Scientist: The target is bacterial elongation factor Ts: MTEITAAMVKELRESTGAGMMDCKNALSETNGDFDKAVQLLREKGLGKAAKKADRLAAEGLVSVKVSDDFTSATVSEINSETDFVAKNDQFIALTKDTTAHIQSNSLQSVEELHSSTINGVKFEEYLKSQIATIGENLVVRRFATLKAGANGVVNGYIHTNGRVGVVIAAACDSAEVASKSRDLLRQICMHIAAMRPSYLSYEDLDMTFVENEYKALVAELEKENEERRRLKDPNKPEHKIPQFASRKQLSDAILKEAEEKIKEELKAQGKPEKIWDNIIPGKMNSFIADNSQLDSKLTLMGQFYVMDDKKTVEQVIAEKEKEFGGKIKIVEFICFEVGEGLEKKTEDFAAEVAAQL

The starting minibinder is: MKFKLEDLLDRHNESELIRAFIRLFKEALKSSDPSDKSAKKEISREFIEELKRYFGGNPKSEQFRQMAMIIQIHVEYLLE

The predicted pose of the binder on its target:
């Protein structure tokens, strides 16, 4: 009965995230009683939690909670030291419980979270208990909540790996349109998770930024074209160099000039004027698309929809507006990815290894 | 399914690659009966295996994660 097997130790380690030797010792001390071993690790780990708080934590999970009435959506990132802990059931429960706690108490900062009370216990102490039991430093890195306005709606998406989560808010003409838009918003969150736009729309771009990005775009295309001219592969024709990078640059005067050039081309081709109304809209759409590559790279509304690459997200929303009978305006989205913007210091690794010698 | 990621990379620059990948995957999914979820899951598995073959020594590649996510999102959404 009291023989401690490698399988038992592995199972306890997988359940708790504690170190291999600590798990073995806990099982030995509790004569193989799994539940008692978990409790023993917690009790011993309370004294270890403060010491472990200095360890780097760049792994972990994102969690998303959407209220049942689709009026509040909360996203959080909780970090751990290793990706192994991200699969630990206790850690998964911690992330969900913390995100729900943030939402139900309308918490607005990590400091406010740590001072709050969860199930009669100060959150800071609750987290220390989890660190002790799991055996790794855990950090609530960041969180945010989006709330629906009048006639508004929110939704969210959490990817199955638990490393990417998105929340989104929209304003609608009516509560009915808001309700009908719930599935659309989830689908747009799935798009955001994959396509990672930095901006909502070209209108949010700064003109100086656009001008600098245009120069970079042209330089990249010209460099590629030099190689394509050298290789002369008929499957790799040279890129057309666009005149513009964004709809931000497409004034009414520029659009009118483009339309007049299209009319001149149709006339030169001998196309009867009576069919021009059938041709010009498509050619103008092509002109805009060819001259808004930055929008399609960086903005949600300008990106081609992940579920239908022939339509932009803006076009998909417009189709739903027509179907639902009202306007749907995306107001804000937030996307978290585990470890985004965090770097491990190579010198810290070397110093840590040397100290263990 | 005879998709090789090198062929896609050879035909497209970095800015075109993801949209071309989406198109290729959608074309592959259209080759099966819309109601045949098992066939669509098999096509998705084949695409994932090709990504693992190409990126297998670097599971943290941003391109791998993005392309894998695109496949998984389509499976989750289109087959629900």
């Amino acid at each position: 009965m009291t023989e401690i097997t490698a399988a038992m130790v592995k199972e306890l380690r997988e359940s708790t995230g504690a170190g291999m030797m600590d798990c073995k010792n806990a099982l030995s001390e509790t004569n193989g009683d799994f539940d008692k071993a978990v409790q023993l690790l917690r009790e011993k780990g309370l004294g270890k939690a403060a010491k472990k708080a200095d360890r780097l934590a760049a792994e972990g999970l994102v969690s998303v909670k959407v209220s049942d009435d689709f009026t509040s959506a909360t996203v959080s990132e909780i970090n751990s030291e290793t990706d192994f802990v991200a699969k630990n059931d206790q850690f998964i429960a911690l992330t969900k419980d913390t995100t729900a706690h943030i939402q139900s108490n309308s918490l607005q900062s990590v400091e406010e979270l740590h001072s709050s009370t969860i199930n009669g216990v100060k959150f800071e102490e609750y987290l220390k208990s989890q660190i002790a039991t799991i055996g790794e430093n855990l950090v609530v890195r960041r969180f945010a909540t989006l709330k629906a306005g009048a006639n508004g709606v929110v939704n969210g998406y959490i990817h199955t790996n638990g490393r990417v989560g998105v929340v989104i808010a929209a304003a609608c003409d009516s509560a009915e349109v808001a309700s009908k838009s719930r599935d659309l918003l989830r689908q747009i969150c799935m798009h955001i998770a994959a396509m990672r736009p930095s901006y909502l729309s070209y209108e949010d771009l700064d003109m100086t930024f656009v001008e600098n990005e245009y120069k970079a775009l042209v330089a990249e295309l010209e460099k590629e074209n030099e190689e394509r001219r050298r290789l002369k592969d008929p499957n790799k024709p040279e890129h057309k160099i666009p005149q513009f990078a964004s709809r931000k640059q497409l004034s009414d005067a520029i659009l009118k000039e483009a339309e007049e050039k299209i009319k001149e081309e149709l006339k030169a081709q001998g196309k009867p004027e009576k069919i021009w109304d059938n041709i010009i809209p498509g050619k103008m759409n092509s002109f805009i698309a060819d001259n808004s590559q930055l929008d399609s790279k960086l903005t949600l509304m300008g990106q081609f929809y992940v579920m239908d690459d022939k339509k932009t997200v803006e076009q998909v929303i417009a189709e739903k507006e027509k179907e639902f009978g009202g306007k749907i305006k995306i107001v804000e989205f937030i996307c978290f990815e585990v470890g985004e913007g965090l770097e491990k210091k190579t010198e810290d690794f070397a110093a840590e290894v040397a100290a263990q010698l | 399914m005879k998709f090789k990621l090198e062929d896609l990379l050879d035909r497209h620059n970095e800015s075109e690659l993801i949209r071309a990948f989406i198109r290729l995957f959608k074309e592959a999914l259209k080759s099966s009966d819309p109601s045949d979820k098992s066939a669509k899951k098999e096509i998705s598995r084949e695409f994932i295996e090709e990504l693992k073959r190409y990126f297998g020594g670097n599971p943290k590649s941003e391109q791998f994660r993005q392309m894998a996510m695109i496949i998984q999102i389509h499976v989750e959404y289109l087959l629900e």

Colleague: All structures and binding effects here are predictions, with no binder made or tested.

Scientist: What does Ser38→Glu do in the binder's third helix?

Colleague: It is predicted to be neutral. Neither side chain keeps a steady hold on the target, so the added charge has no partner there. The pose shifts, but the starting design remains the running best.

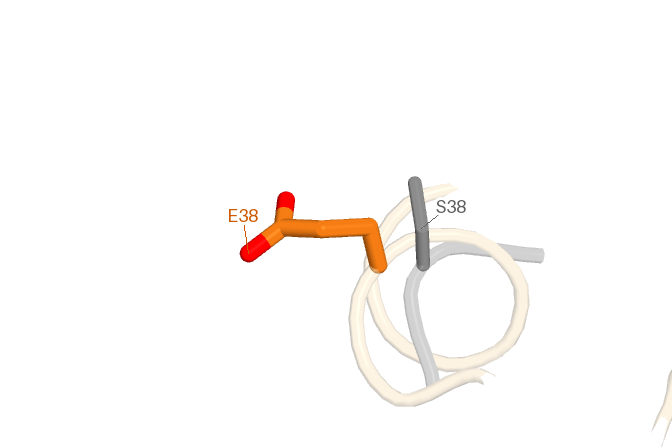
Ser38→Glu, with the old side chain gray and the new one orange; target residues, blue in close-ups, are too distant to appear. The close-ups each come from a single predicted structure, whose polar contacts are dashed; only those that persist from model to model count as bonds in the text.

Scientist: And Asp7→Lys in the first helix?

Colleague: The score is about level, so the swap is left behind. Neither residue engages the target steadily. The binder repositions: its Asp10 trades a backbone hydrogen bond with target Lys236 for one with Arg228, and its Asn13 settles against target Leu221.

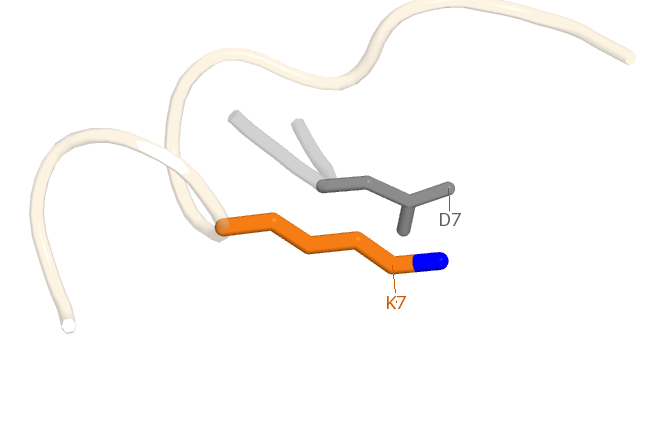
Asp7→Lys, with no target residue near enough to draw.

Scientist: What about Asn13→Ala in the following loop?

Colleague: No real change is predicted. Asparagine hydrogen-bonds to target His239, while alanine only grazes it, Glu224 and Arg228. That bond seems dispensable, though Asn13 stays.

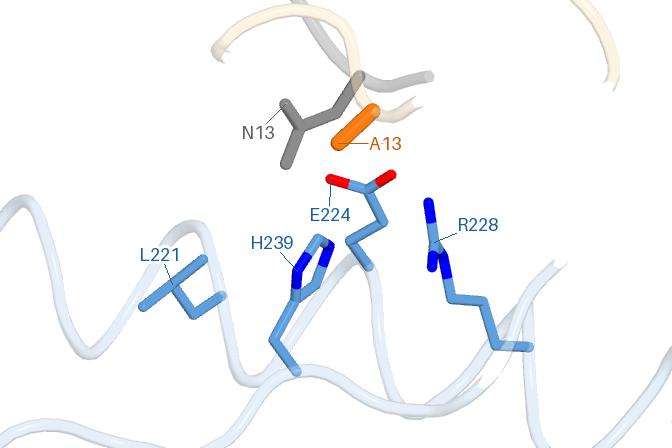
Asn13→Ala beside target Leu221, Glu224, Arg228 and His239.

Scientist: How does Arg11→Tyr fare in the first helix?

Colleague: It is predicted to be neutral and is not kept. Arginine brushes target Asn235 and Lys236, whereas tyrosine finds no lasting partner in a shifted pose.

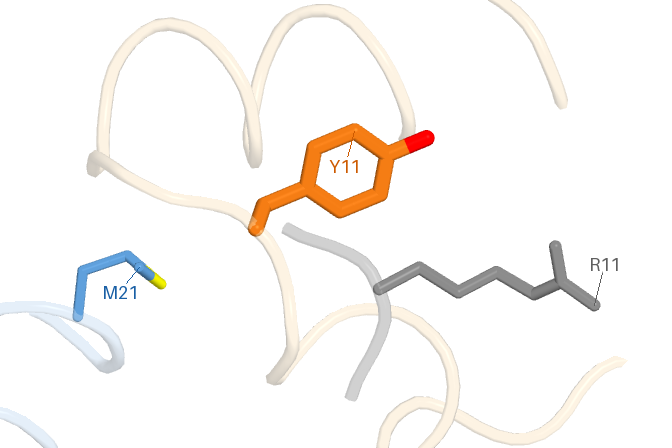
Arg11→Tyr near target Met21, with the old binder overlaid on the new pose.

Scientist: And Tyr77→Phe in the fourth helix?

Colleague: Predicted stability hardly moves, and Tyr77 stays. Removing the hydroxyl costs a hydrogen bond to target Gln187, and contact with Met190 also goes. The ring still rests against Gln187 and Met307, suggesting that it matters more than the hydroxyl.

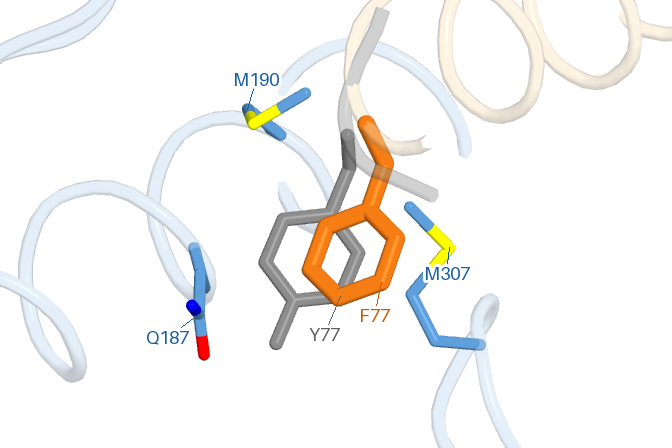
Tyr77→Phe with target Gln187, Met190 and Met307.

Scientist: What happens with Gln72→Tyr, on the same helix?

Colleague: It ties with the running best, which stands. Glutamine both hydrogen-bonds to target His159 and lies against it. Tyrosine retains only the packing, so either a polar or an aromatic neighbor seems acceptable to that histidine.

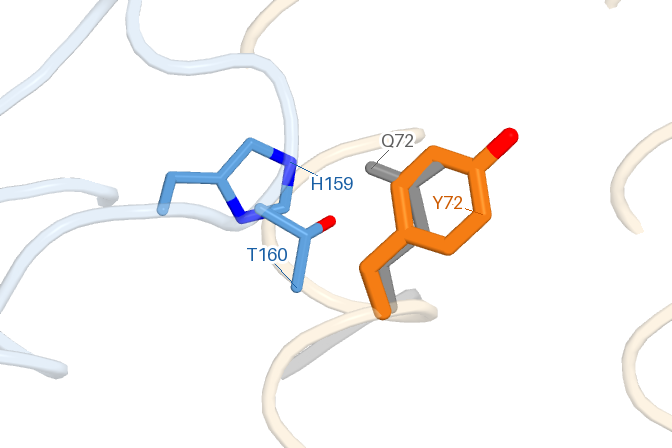
Gln72→Tyr beside target His159 and Thr160.

Scientist: And Ile18→Leu in the second helix?

Colleague: The predicted effect is neutral, so it is not adopted. The pose moves, but both hydrophobic isomers sit against target Met195, which apparently tolerates either branching pattern.

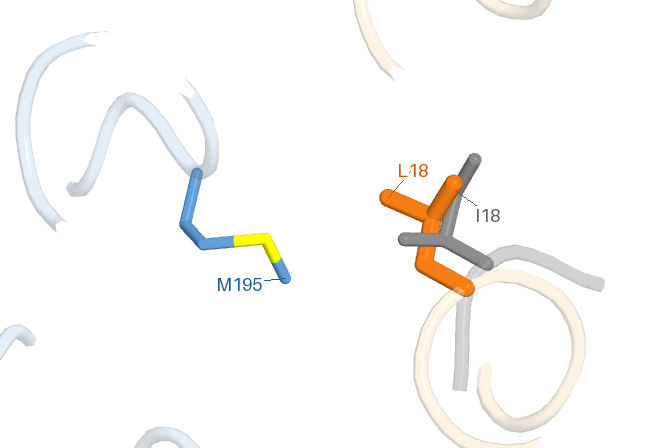
Ile18→Leu against target Met195.

Scientist: What about Ile18→Pro?

Colleague: That swap is predicted to stabilize the complex, giving a new running best. Proline still meets target Met195, but the binder resettles. Its Asp10 now hydrogen-bonds to Arg228 through the backbone and leans on Lys236, while its Asn13 reaches Leu221. Binder Arg65 loses its salt bridge to Glu337, and Gln66 its hydrogen bond to Ala194.

Proline's rigid ring may shape the early part of this helix in a way isoleucine and leucine cannot. However, Asp7→Lys gains the same contacts without benefit, so they alone don't explain the result.

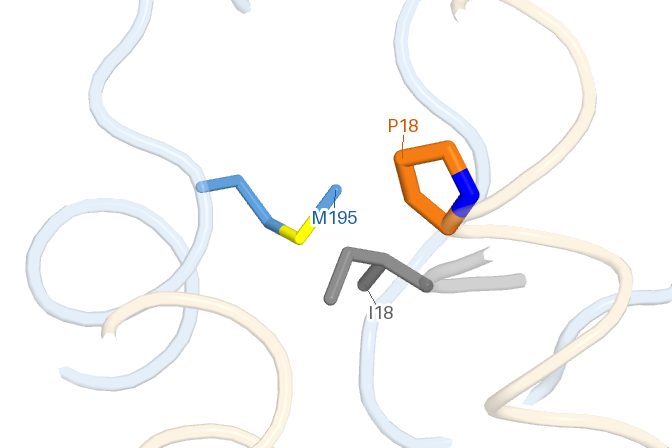
Ile18→Pro against target Met195.

Scientist: With Pro18 in place, what does Glu80→Gln do at the binder's tail?

Colleague: It is about even by the score, and Glu80 stays. In this pose glutamate has no steady partner and glutamine merely skims target Arg186, so the charge seems to contribute little.

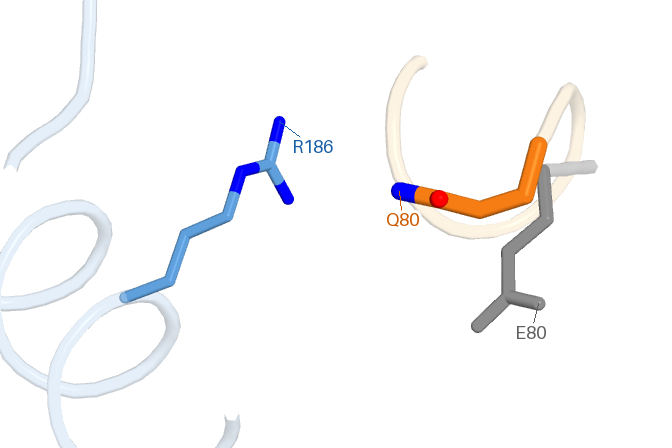
Glu80→Gln near target Arg186.

Scientist: And Lys52→Pro in the third helix?

Colleague: It is predicted to destabilize the complex greatly and is dropped. Lysine lies against target Ala350, while proline meets Phe349. The pose changes, pulling binder Asp10 and Asn13 away from Arg228, Lys236 and Leu221. Proline cannot donate a backbone hydrogen bond, so it may distort this helix.

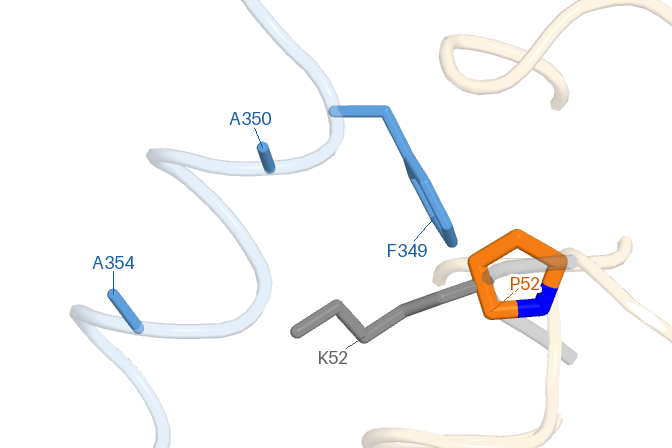
Lys52→Pro with target Phe349, Ala350 and Ala354.

Scientist: How about Asp10→Asn in the first helix?

Colleague: The prediction is neutral, leaving Asp10 in place. Asparagine preserves both the backbone hydrogen bond with target Arg228 and the packing against Lys236. Despite these basic neighbors, a negative charge appears unnecessary.

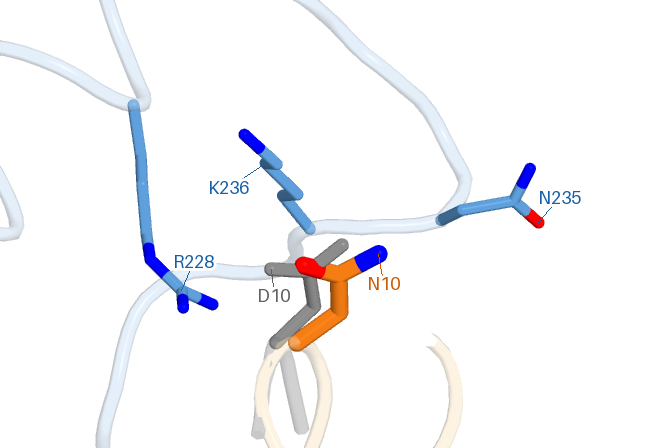
Asp10→Asn with target Arg228, Asn235 and Lys236.

Scientist: And next door, Arg11→Ala?

Colleague: This design is inferior by the score, so Arg11 stays. Arginine lightly touches target Pro234, Asn235 and Pro237, and alanine loses that reach. Elsewhere, binder Asp10 gains a salt bridge to Lys236 and Gln66 leaves Met195. Since tyrosine is tolerated in the starting design without steady contact, size may matter, but the contacts give no clear explanation.

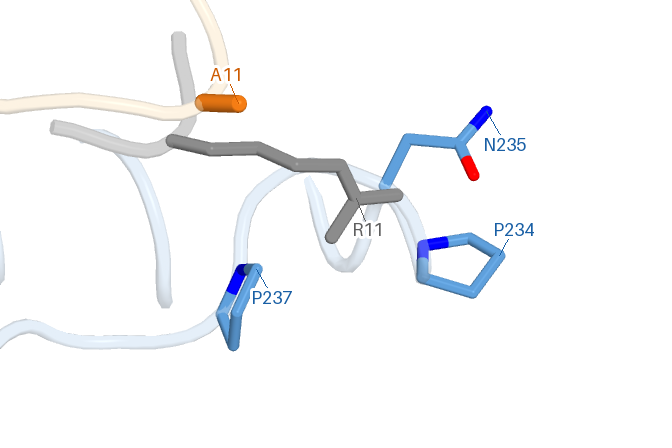
Arg11→Ala near target Pro234, Asn235 and Pro237.

Scientist: What does Arg19→Tyr do in the second helix?

Colleague: It is predicted to be strongly deleterious and is discarded. Arginine lies along target Phe304 and hydrogen-bonds to the backbone of Asp309. Tyrosine keeps the Phe304 contact, bonds to its backbone instead and adds Met195. Meanwhile, binder Asp10 and Asn13 lose Arg228, Lys236 and Leu221. A long, positive side chain probably suits the acidic loop around Asp309 better.

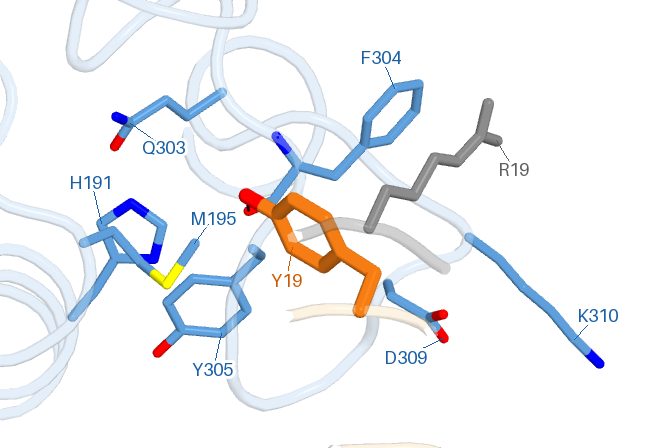
Arg19→Tyr with target residues including Met195, Phe304 and Asp309.

Scientist: And Ile73→Val in the fourth helix?

Colleague: The swap is predicted to be beneficial and joins the running best. Isoleucine touches target Tyr157, Met190 and Met307, while the shorter valine keeps only Met190. Binder Met69 trades Val164 for Ala193, and binder His74 loses its hydrogen bond to the Val306 backbone. The smaller side chain may let the helix seat more comfortably, though the contacts alone don't show why.

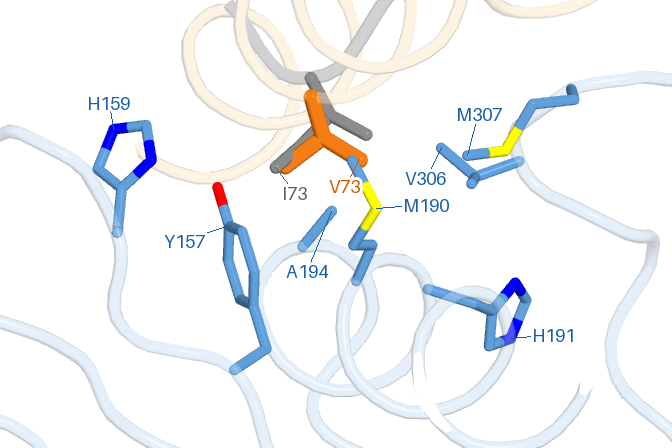
Ile73→Val with target residues including Tyr157, Met190 and Met307.

Scientist: Which design is best overall?

Colleague: The one carrying Ile18→Pro/Ile73→Val, which is far superior to the start by the score and has a confidently predicted interface: MKFKLEDLLDRHNESELPRAFIRLFKEALKSSDPSDKSAKKEISREFIEELKRYFGGNPKSEQFRQMAMIIQVHVEYLLE

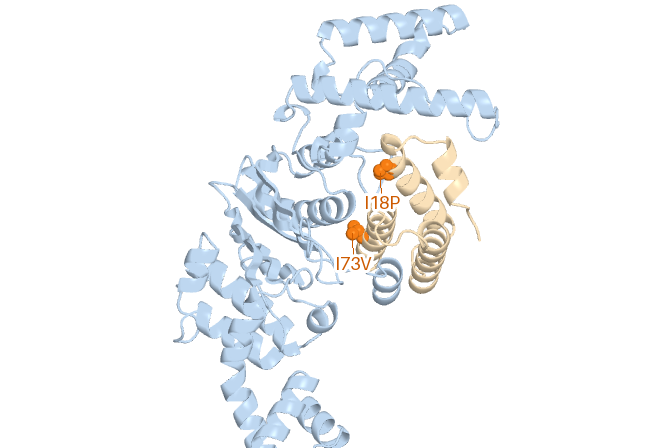
The final complex, with the target pale blue, the binder pale orange and the changed side chains as orange spheres.

Scientist: What does this target want from a binder?

Colleague: The predictions favor a hydrophobic center formed by the binder's second and fourth helices. Pro18, Ile22, Met69, Ile70, a compact Val73 and an aromatic ring at position 77 cover target Met190, Ala194, Met195, Val306 and Met307. Binder Ile48, Phe64 and Ala68 add nonpolar contact with the target's last helix.

Around that center, they favor Arg19 at the target's Asp308 and Asp309 loop, where binder Arg23 and Lys26 form salt bridges. Binder Glu76 pairs with target Arg186 and Tyr157, although those three salt-bridging positions are never varied. Binder Asp10 or Asn10 suits target Arg228 and Lys236, with Arg11 reaching Asn235.

They disfavor proline at binder position 52, tyrosine at 19 and alanine at 11, and offer little reward for changing charges that have no steady partner on the target.